Mutating a minibinder against a translesion DNA polymerase V subunit

The target is the autoproteolytic subunit of translesion error-prone DNA polymerase V, from Gammaproteobacteria.

Target sequence: MARGGARTGAGRPKGEETKVMRIPVGKVRDVMAVIESESYEIPLYSCKIQAGIPAPADDYIEGIVNLNSLLIPRPKQTFLVRATGDSMIDVGIFNDDTLIVDSSIPPKHGKIVIAALNGELTVKRLSIQADGKTYLLPENPQFNPIPVTPECDLHIWGVVINCIRKLG

Starting binder, a 77-residue minibinder: MSRRRAVIQAFDLVFRLWAAARARGEDGDDDDEWVRLKLKDDNGMEIEMVAPASIIRKAIDETKNPEAKAYLRSLLQ

The predicted pose of the binder on its target:
Amino acid sequence: MARGGARTGAGRPKGEETKVMRIPVGKVRDVMAVIESESYEIPLYSCKIQAGIPAPADDYIEGIVNLNSLLIPRPKQTFLVRATGDSMIDVGIFNDDTLIVDSSIPPKHGKIVIAALNGELTVKRLSIQADGKTYLLPENPQFNPIPVTPECDLHIWGVVINCIRKLG
Amino acid sequence: MSRRRAVIQAFDLVFRLWAAARARGEDGDDDDEWVRLKLKDDNGMEIEMVAPASIIRKAIDETKNPEAKAYLRSLLQ
């Protein structure tokens, strides 16, 4: 069962403990995908780049990151939303952005939330005022606050923690 | 008139059941399959999440709406 020398891993890190295990053939791809996900180690530079300022670049690798770990601290409680519309542009959320949403974060005043309101999906800032009045606030002056009344059918599904935009 | 509302209700039930399970410390079973749930509304907003199949099965058992139940079953094909 266990064939292949220890050098099959091309001199990988010392001190890593390994085991021989039997894996159902139909699950091999899933297991390899888990192992390979750790290979997405990407350098993070700390240099600040300002357009129009001639300065020596002081580039250095601040660290090596895995984007999943950086962006998704609680994967089992996280889901994705493709945003539409312009109601949140003042906080940098634009049409076609991908939002990372964490359902484990309590939807408190000031959080940007994903919700279903009266059968419509929306992304808005939750406002719970001192008098108890609740609103879903756009982050765009061209849109009006949406009052949440007892007659509303509101389901808040999670808090937006990251926004991803493909440029180009 | 209510197909989209039924799907949103199913989605919401899954969210609530999964949140409750996590609060009890049941944050996923290694033996459980993860099911992808996708929802796209008429305005083009898309929601995609994953949840354990056991949570989807529990949602099927608890929902009374036949259209929501059918949607949830389709996720497990």

All structures here are computer models, and every effect on binding is predicted from them rather than measured.

Once D27E/L39Q is introduced, the predicted interaction with the target weakens. The binder's loop residue Asp27 only grazes the target's Lys76, while its Leu39, on the first strand, rests against the target's Leu121. The variant cannot be placed reliably, so its contacts are unknown. A polar amide may be a poor partner for leucine, though the loop mutation could also contribute. The starting sequence remains the working design.

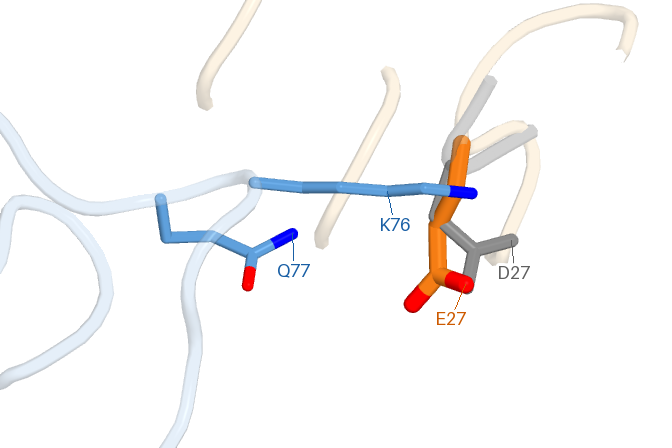
D27E near the target's Lys76 and Gln77, with the variant laid onto the earlier pose, the old side chain gray, the new one orange and target residues blue. These views use one predicted model apiece and draw its polar contacts as dashes; the discussion ignores those that don't recur across predictions.

The affinity predicted for F11Q/F15L exceeds that of the working design. Both positions lie on the binder's first helix. Gln11 touches the target's Trp157 as Phe11 did, and Leu15 keeps Trp157 but gives up the contacts Phe15 made with the target's Phe79 and Ser103. Elsewhere, the binder's Arg16 settles against the target's His155 and its Met49 against Trp157, while its Asp41 is no longer near the like charge of the target's Glu120. Smaller side chains may let the helix seat more comfortably. Both mutations are carried forward.

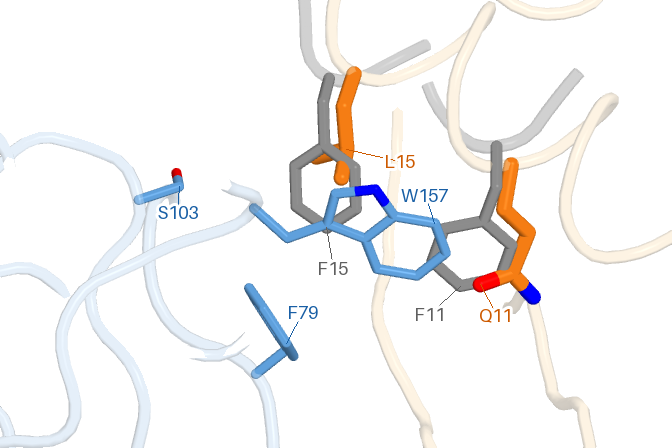
F15L and F11Q with the target's Phe79, Ser103 and Trp157.

After R22K/E46A, modelled binding deteriorates sharply, and no dependable pose emerges. In the working design, Arg22 on the first helix lies against the target's Gln77. Glu46, on the second strand, shares backbone hydrogen bonding with the target's Arg82 and also leans against it. Alanine can make the same backbone bonds, but it offers little surface and favors strands less, which may explain the loss. The pair is discarded.

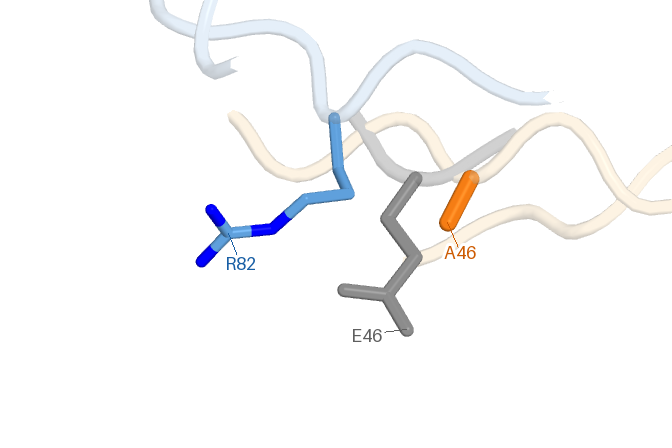
E46A beside the target's Arg82.

Against the target, the R22F/D41E variant is predicted to perform far worse than the working design. Again the model finds no trustworthy arrangement. Phenylalanine puts a rigid ring where the binder's Arg22 met the target's polar Gln77, and glutamate lengthens a first-strand acid that only brushed the target's Leu121. The extra reach might bring negative charge back toward the target's Glu120, but without a pose this is conjecture.

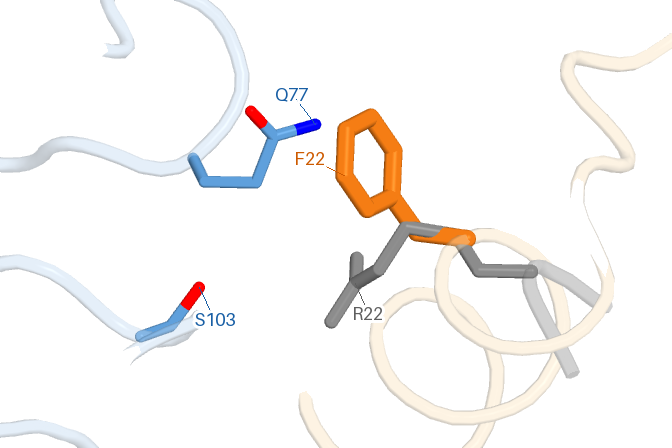
R22F near the target's Gln77 and Ser103, with the variant laid onto the earlier pose.

With D12S/R16N in place, the computed interaction weakens. The binder's Asp12 touches and hydrogen bonds to both His155 and Trp157 of the target. Ser12 keeps the bond to Trp157 and still touches His155, but loses the bond to the histidine and the packing against the tryptophan. One helical turn along, Asn16 bonds to His155 as Arg16 did, without lying against it. Shortening both side chains together probably leaves this patch too thinly covered.

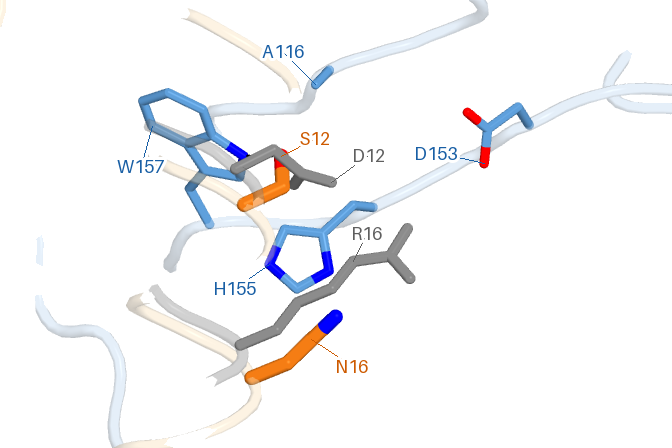
D12S and R16N with the target's Ala116, Asp153, His155 and Trp157.

The expected affinity of R5Y/R16L trails that of the working design by a wide margin, and the variant's position on the target is uncertain. The binder's Arg5, early in the first helix, had hydrogen bonded to the backbone of the target's Asn118 and formed a salt bridge with its Glu120. Arg16 had bonded to the target's His155. Leucine has no polar group and tyrosine is a stiff substitute for arginine, so both ends of the helix may lose suitable partners.

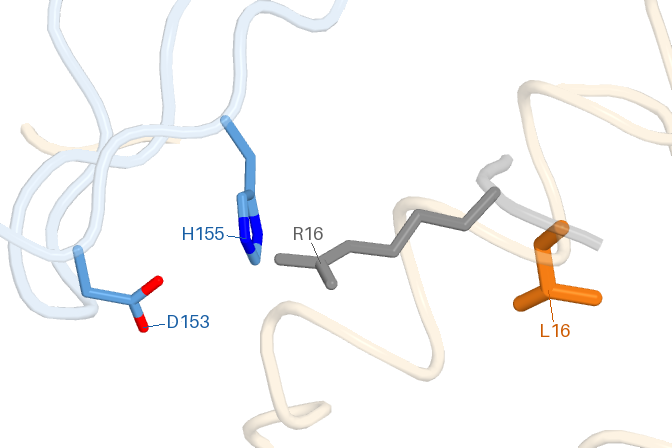
R16L near the target's Asp153 and His155, with the variant laid onto the earlier pose.

Predicted binding after Q11F/E48W improves. The first mutation restores the binder's original phenylalanine, which contacts the target's Trp157 just as the glutamine did. On the second strand, Glu48 had offered only backbone hydrogen bonding to the target's Leu80. Trp48 preserves that pairing and lays its broad ring against Leu80 and Arg82, a natural fit for a hydrocarbon side chain and an arginine. The binder's Met49 loses touch with Trp157. The added ring surface is a plausible source of the gain, although the two mutations are not tested apart. Both enter the working design.

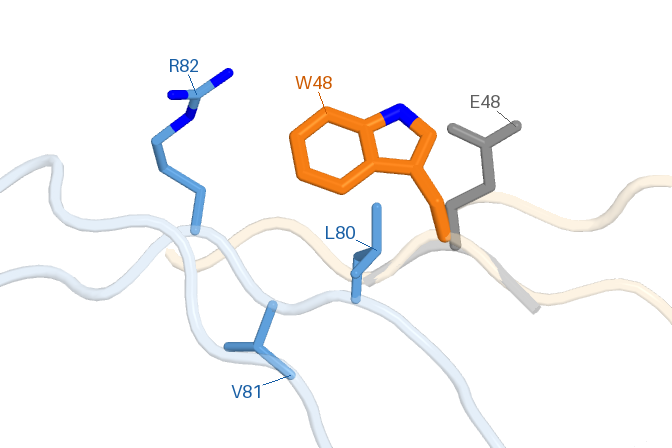
E48W with the target's Leu80, Val81 and Arg82.

The D12T/I47V variant performs better in the model than the working design. The binder's Thr12 touches the target's His155 and hydrogen bonds to its Trp157, the same pattern serine gave, but it brings an extra methyl group. On the second strand, Val47 retains isoleucine's contacts with the target's Phe79, Val81 and Trp157 while releasing Leu121. The binder's Leu15 now reaches Phe79, and its Arg16 stops resting on His155. Trimming position 47 may let helix and strand close more snugly around the aromatic rings. Both mutations are kept.

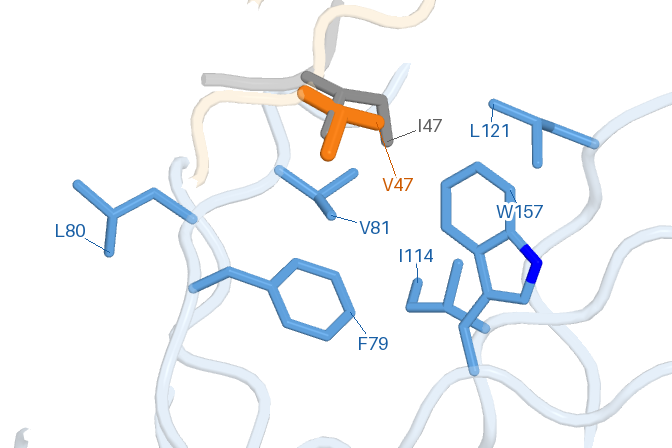
I47V among the target's Phe79, Leu80, Val81, Ile114, Leu121 and Trp157.

When A20R/D30P is introduced, the predicted interaction persists essentially unaltered. The binder's helical position 20 makes no lasting contact as alanine or arginine, and Pro30, in a loop, merely skims the target's Gly26 where aspartate had no steady partner. The hydrogen bond that the working design makes from Arg22 to the target's Ser103 disappears at no evident cost. Both sites seem peripheral, and the working design stays as it is.

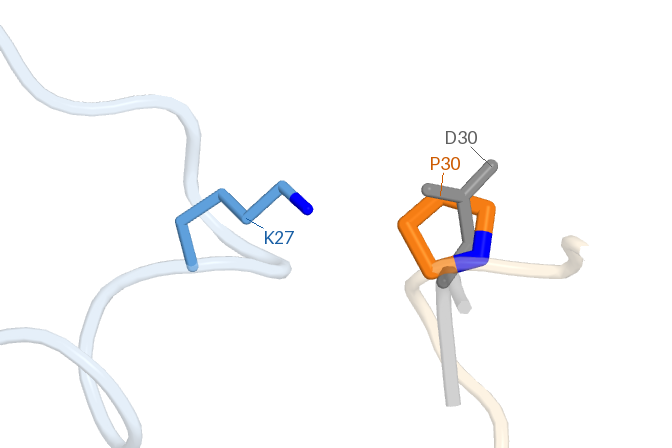
D30P near the target's Lys27.

The computed affinity of I8L/D30E falls far short of the working design's. The binder's position 30 stays clear of the target with either acid, which directs suspicion to the first helix. There Ile8 nestles against the target's Leu121 and Trp157. Leu8 touches both and adds Gly119 and Glu120, while the bond from the binder's Arg22 to the target's Ser103 is lost. More contacts need not mean a better fit: leucine branches farther from the backbone and may nudge the helix out of place.

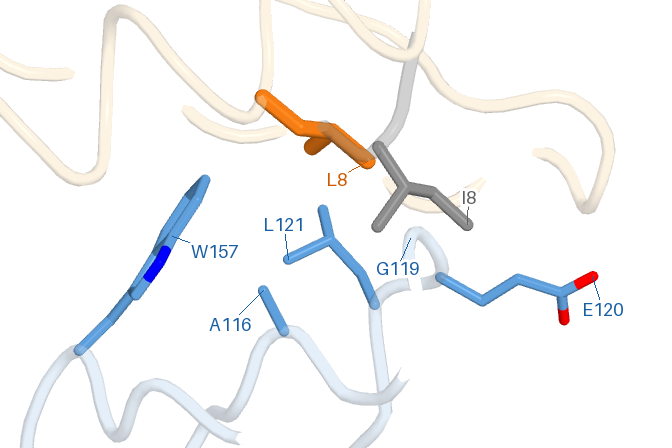
I8L with the target's Ala116, Gly119, Glu120, Leu121 and Trp157.

Following D41L/E46I, modelled binding deteriorates. The binder's Leu41 makes fuller contact with the target's Leu121 than aspartate did. Ile46 keeps the backbone pairing and packing with the target's Arg82, but cannot form the salt bridge that Glu46 makes in the working design. The first helix also shifts its contacts: Arg4 gains a salt bridge to the target's Glu120, Ile8 trades Leu121 for Glu120, and Leu15 and Arg22 lose their respective links to Phe79 and Ser103. Either the missing charge or this rearrangement could be responsible.

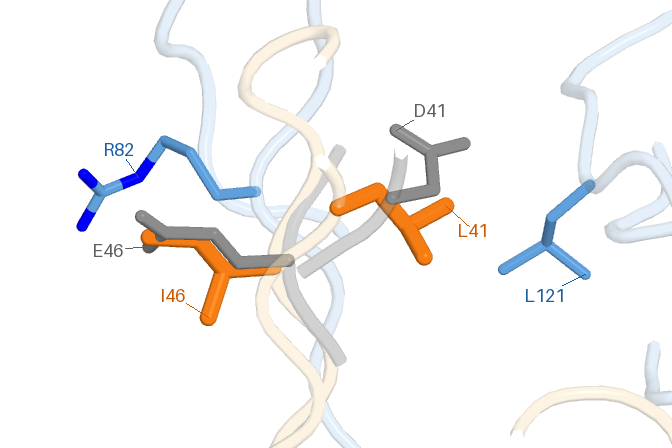
E46I and D41L with the target's Arg82 and Leu121.

In this step, the S2T/R5Q variant is predicted to perform on par with the working design. The binder's position 2 has no steady partner before or after. Gln5 still lies against the target's Gly119 but lacks the hydrogen bond Arg5 made to the backbone of the target's Asn118. Neither that bond nor the positive charge appears essential, and a flexible polar side chain seems sufficient. The pair is not adopted.

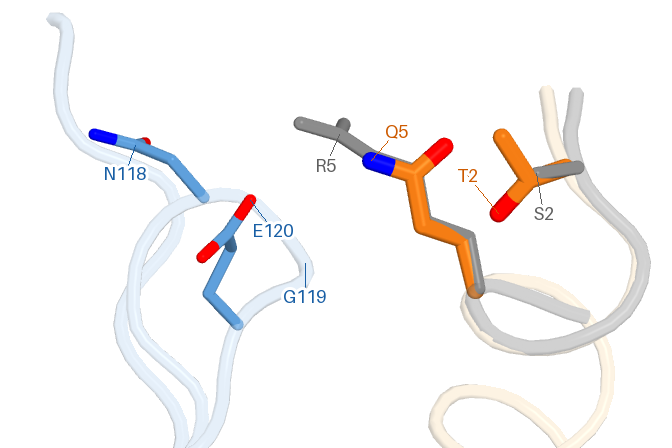
R5Q and S2T with the target's Asn118, Gly119 and Glu120.

Once R22E/L39M is made, the expected interaction remains about as strong. The binder's Glu22 hydrogen bonds to the target's Gln77, replacing arginine's packing there and its bond to Ser103. Met39 stays against the target's Leu121 but lets go of Trp157, which Leu39 also reaches. Tolerance of a charge reversal suggests that the earlier losses involving position 22 were not simply for want of arginine. Methionine, unlike glutamine, keeps position 39 hydrophobic. The working design is unchanged.

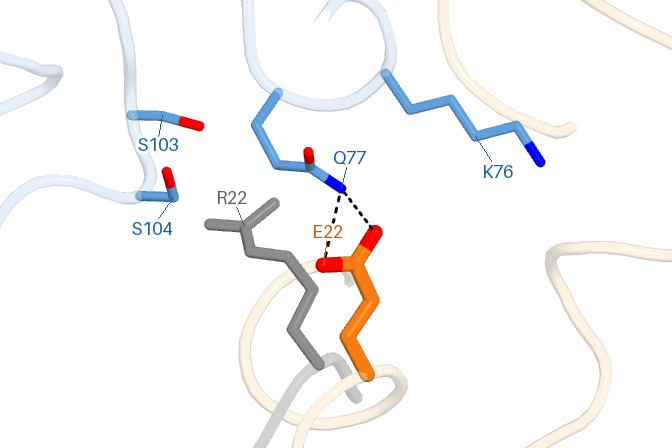
R22E with the target's Lys76, Gln77, Ser103 and Ser104.

The affinity computed for D32E/M49N trails that of the working design. The binder's loop position 32 has no regular contact in either form. On the second strand, Asn49 still meets the target's Phe79, but presents a short polar amide where methionine supplied a pliable nonpolar chain, probably a poorer match for the ring. The binder's Leu15 also loses Phe79 and its Trp18 loses the target's Lys76, while its Arg16 regains packing against the target's His155.

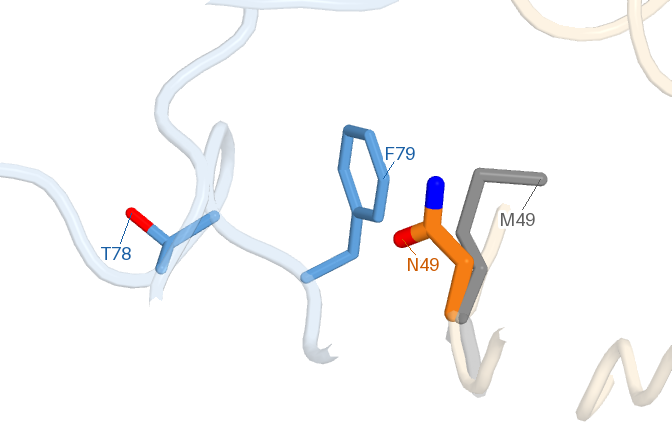
M49N beside the target's Thr78 and Phe79.

Predicted binding after L15M/M45L deteriorates. The binder's Met15 contacts the target's Phe79 and Trp157 just as leucine does. The visible difference is on the second strand, where Met45 stretches across the target's Val81, Leu121, Thr122 and Val123, whereas Leu45 reaches only Val81 and Leu121. This pocket appears to suit a long, unbranched side chain, though a cost from Met15 cannot be excluded.

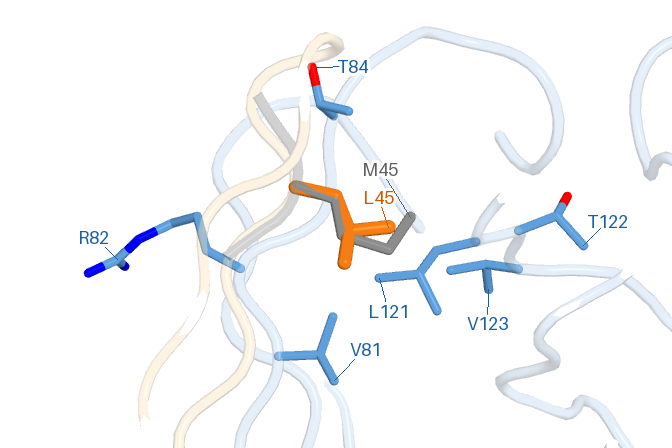
M45L with the target's Val81, Arg82, Thr84, Leu121, Thr122 and Val123.

Against the target, the I8V/L39R variant fares far worse in the model than the working design. The binder's Ile8 and Leu39 both touch the target's Leu121 and Trp157. Both replacements keep Leu121 but lose the tryptophan, and Val8 picks up the target's Gly119. Farther away, the binder's Arg22 and Asn43 lose hydrogen bonds to the target's Ser103 and Thr84, and its Glu46 no longer leans on Arg82. Removing a carbon and adding a charge in one hydrophobic cluster likely loosens the wider interface.

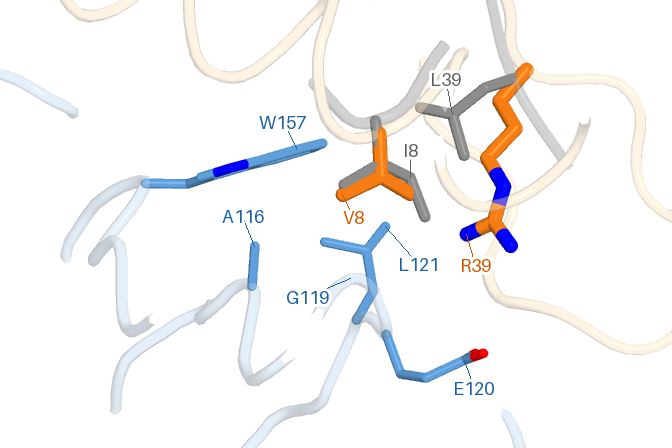
I8V and L39R with the target's Ala116, Gly119, Glu120, Leu121 and Trp157.

With I8A/W18D introduced, the predicted interaction weakens greatly. The binder's Ala8 makes only glancing contact with the target's Ala116, Gly119 and Trp157, and none with Leu121. Farther along the helix, Trp18 had lain against the target's Lys76, which Asp18 scarcely reaches despite its complementary charge. The binder's Arg22 leaves the target's Ser103 and moves against Lys76, bringing positive charges together. Lost nonpolar surface at both sites is the likely cause.

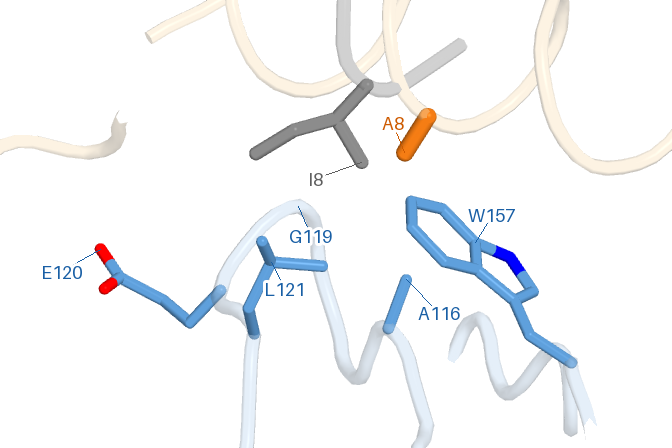
I8A with the target's Ala116, Gly119, Glu120, Leu121 and Trp157.

The expected affinity of R5Y/T12K lies far below that of the working design. The binder's Tyr5 finds no stable partner, abandoning the target's Asn118 and Gly119. Lys12 still touches the target's His155 but lacks the hydrogen bond to Trp157 that aspartate, serine and threonine all made, and the binder's Trp48 slips off the target's Arg82. Lysine may be too long here and cannot accept a hydrogen bond, although tyrosine at position 5 has now appeared in two sharply weaker variants and may share the blame.

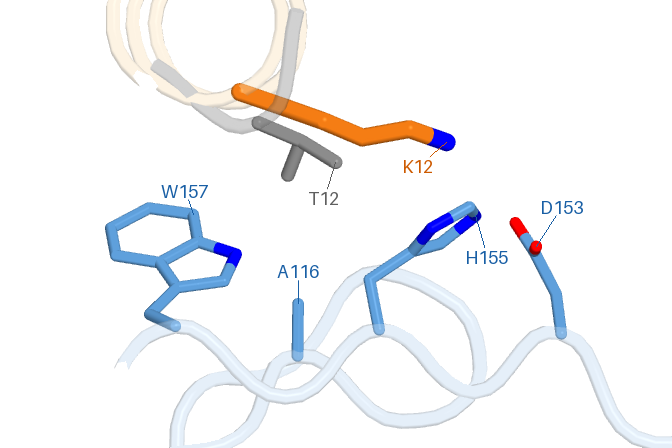
T12K with the target's Ala116, Asp153, His155 and Trp157.

The best design overall is the one reached with D12T/I47V. It differs from the start by D12T/F15L/I47V/E48W, has a confidently modelled interface, and is predicted to bind far better than the starting binder.

Final sequence: MSRRRAVIQAFTLVLRLWAAARARGEDGDDDDEWVRLKLKDDNGMEVWMVAPASIIRKAIDETKNPEAKAYLRSLLQ

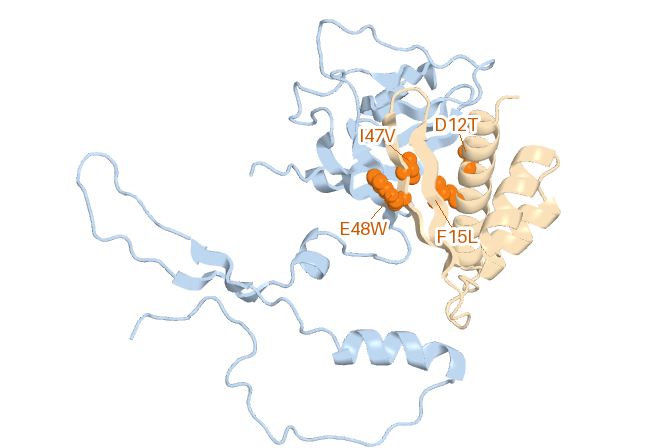
The whole final complex, with the target pale blue, the binder pale orange and the side chains that differ from the start as orange spheres.

The predictions favor a binder that pairs a strand with the target's Leu80 and Arg82 and closely covers the hydrophobic surface formed by Phe79, Val81, Leu121 and Trp157. Along that binder strand, they favor a long methionine at 45, glutamate at 46 to meet Arg82, a compact valine at 47, tryptophan at 48 over Leu80 and Arg82, and a nonpolar residue at 49. The binder's neighboring position 39 does best with leucine or methionine. On its helix, the preferred set is isoleucine at 8, phenylalanine at 11, leucine at 15 and tryptophan at 18, with a small hydrogen-bond acceptor such as threonine at 12 facing the target's Trp157.

Because the mutations come in pairs, each of these preferences is an inference. The binder's positions 2 and 20 appear forgiving, and positions 5 and 22 accept some polar alternatives. The predictions argue against reshaping Ile8, placing polar or charged residues at 39 or 49, shortening Met45, removing the acid at 46, and introducing tyrosine at 5 or lysine at 12.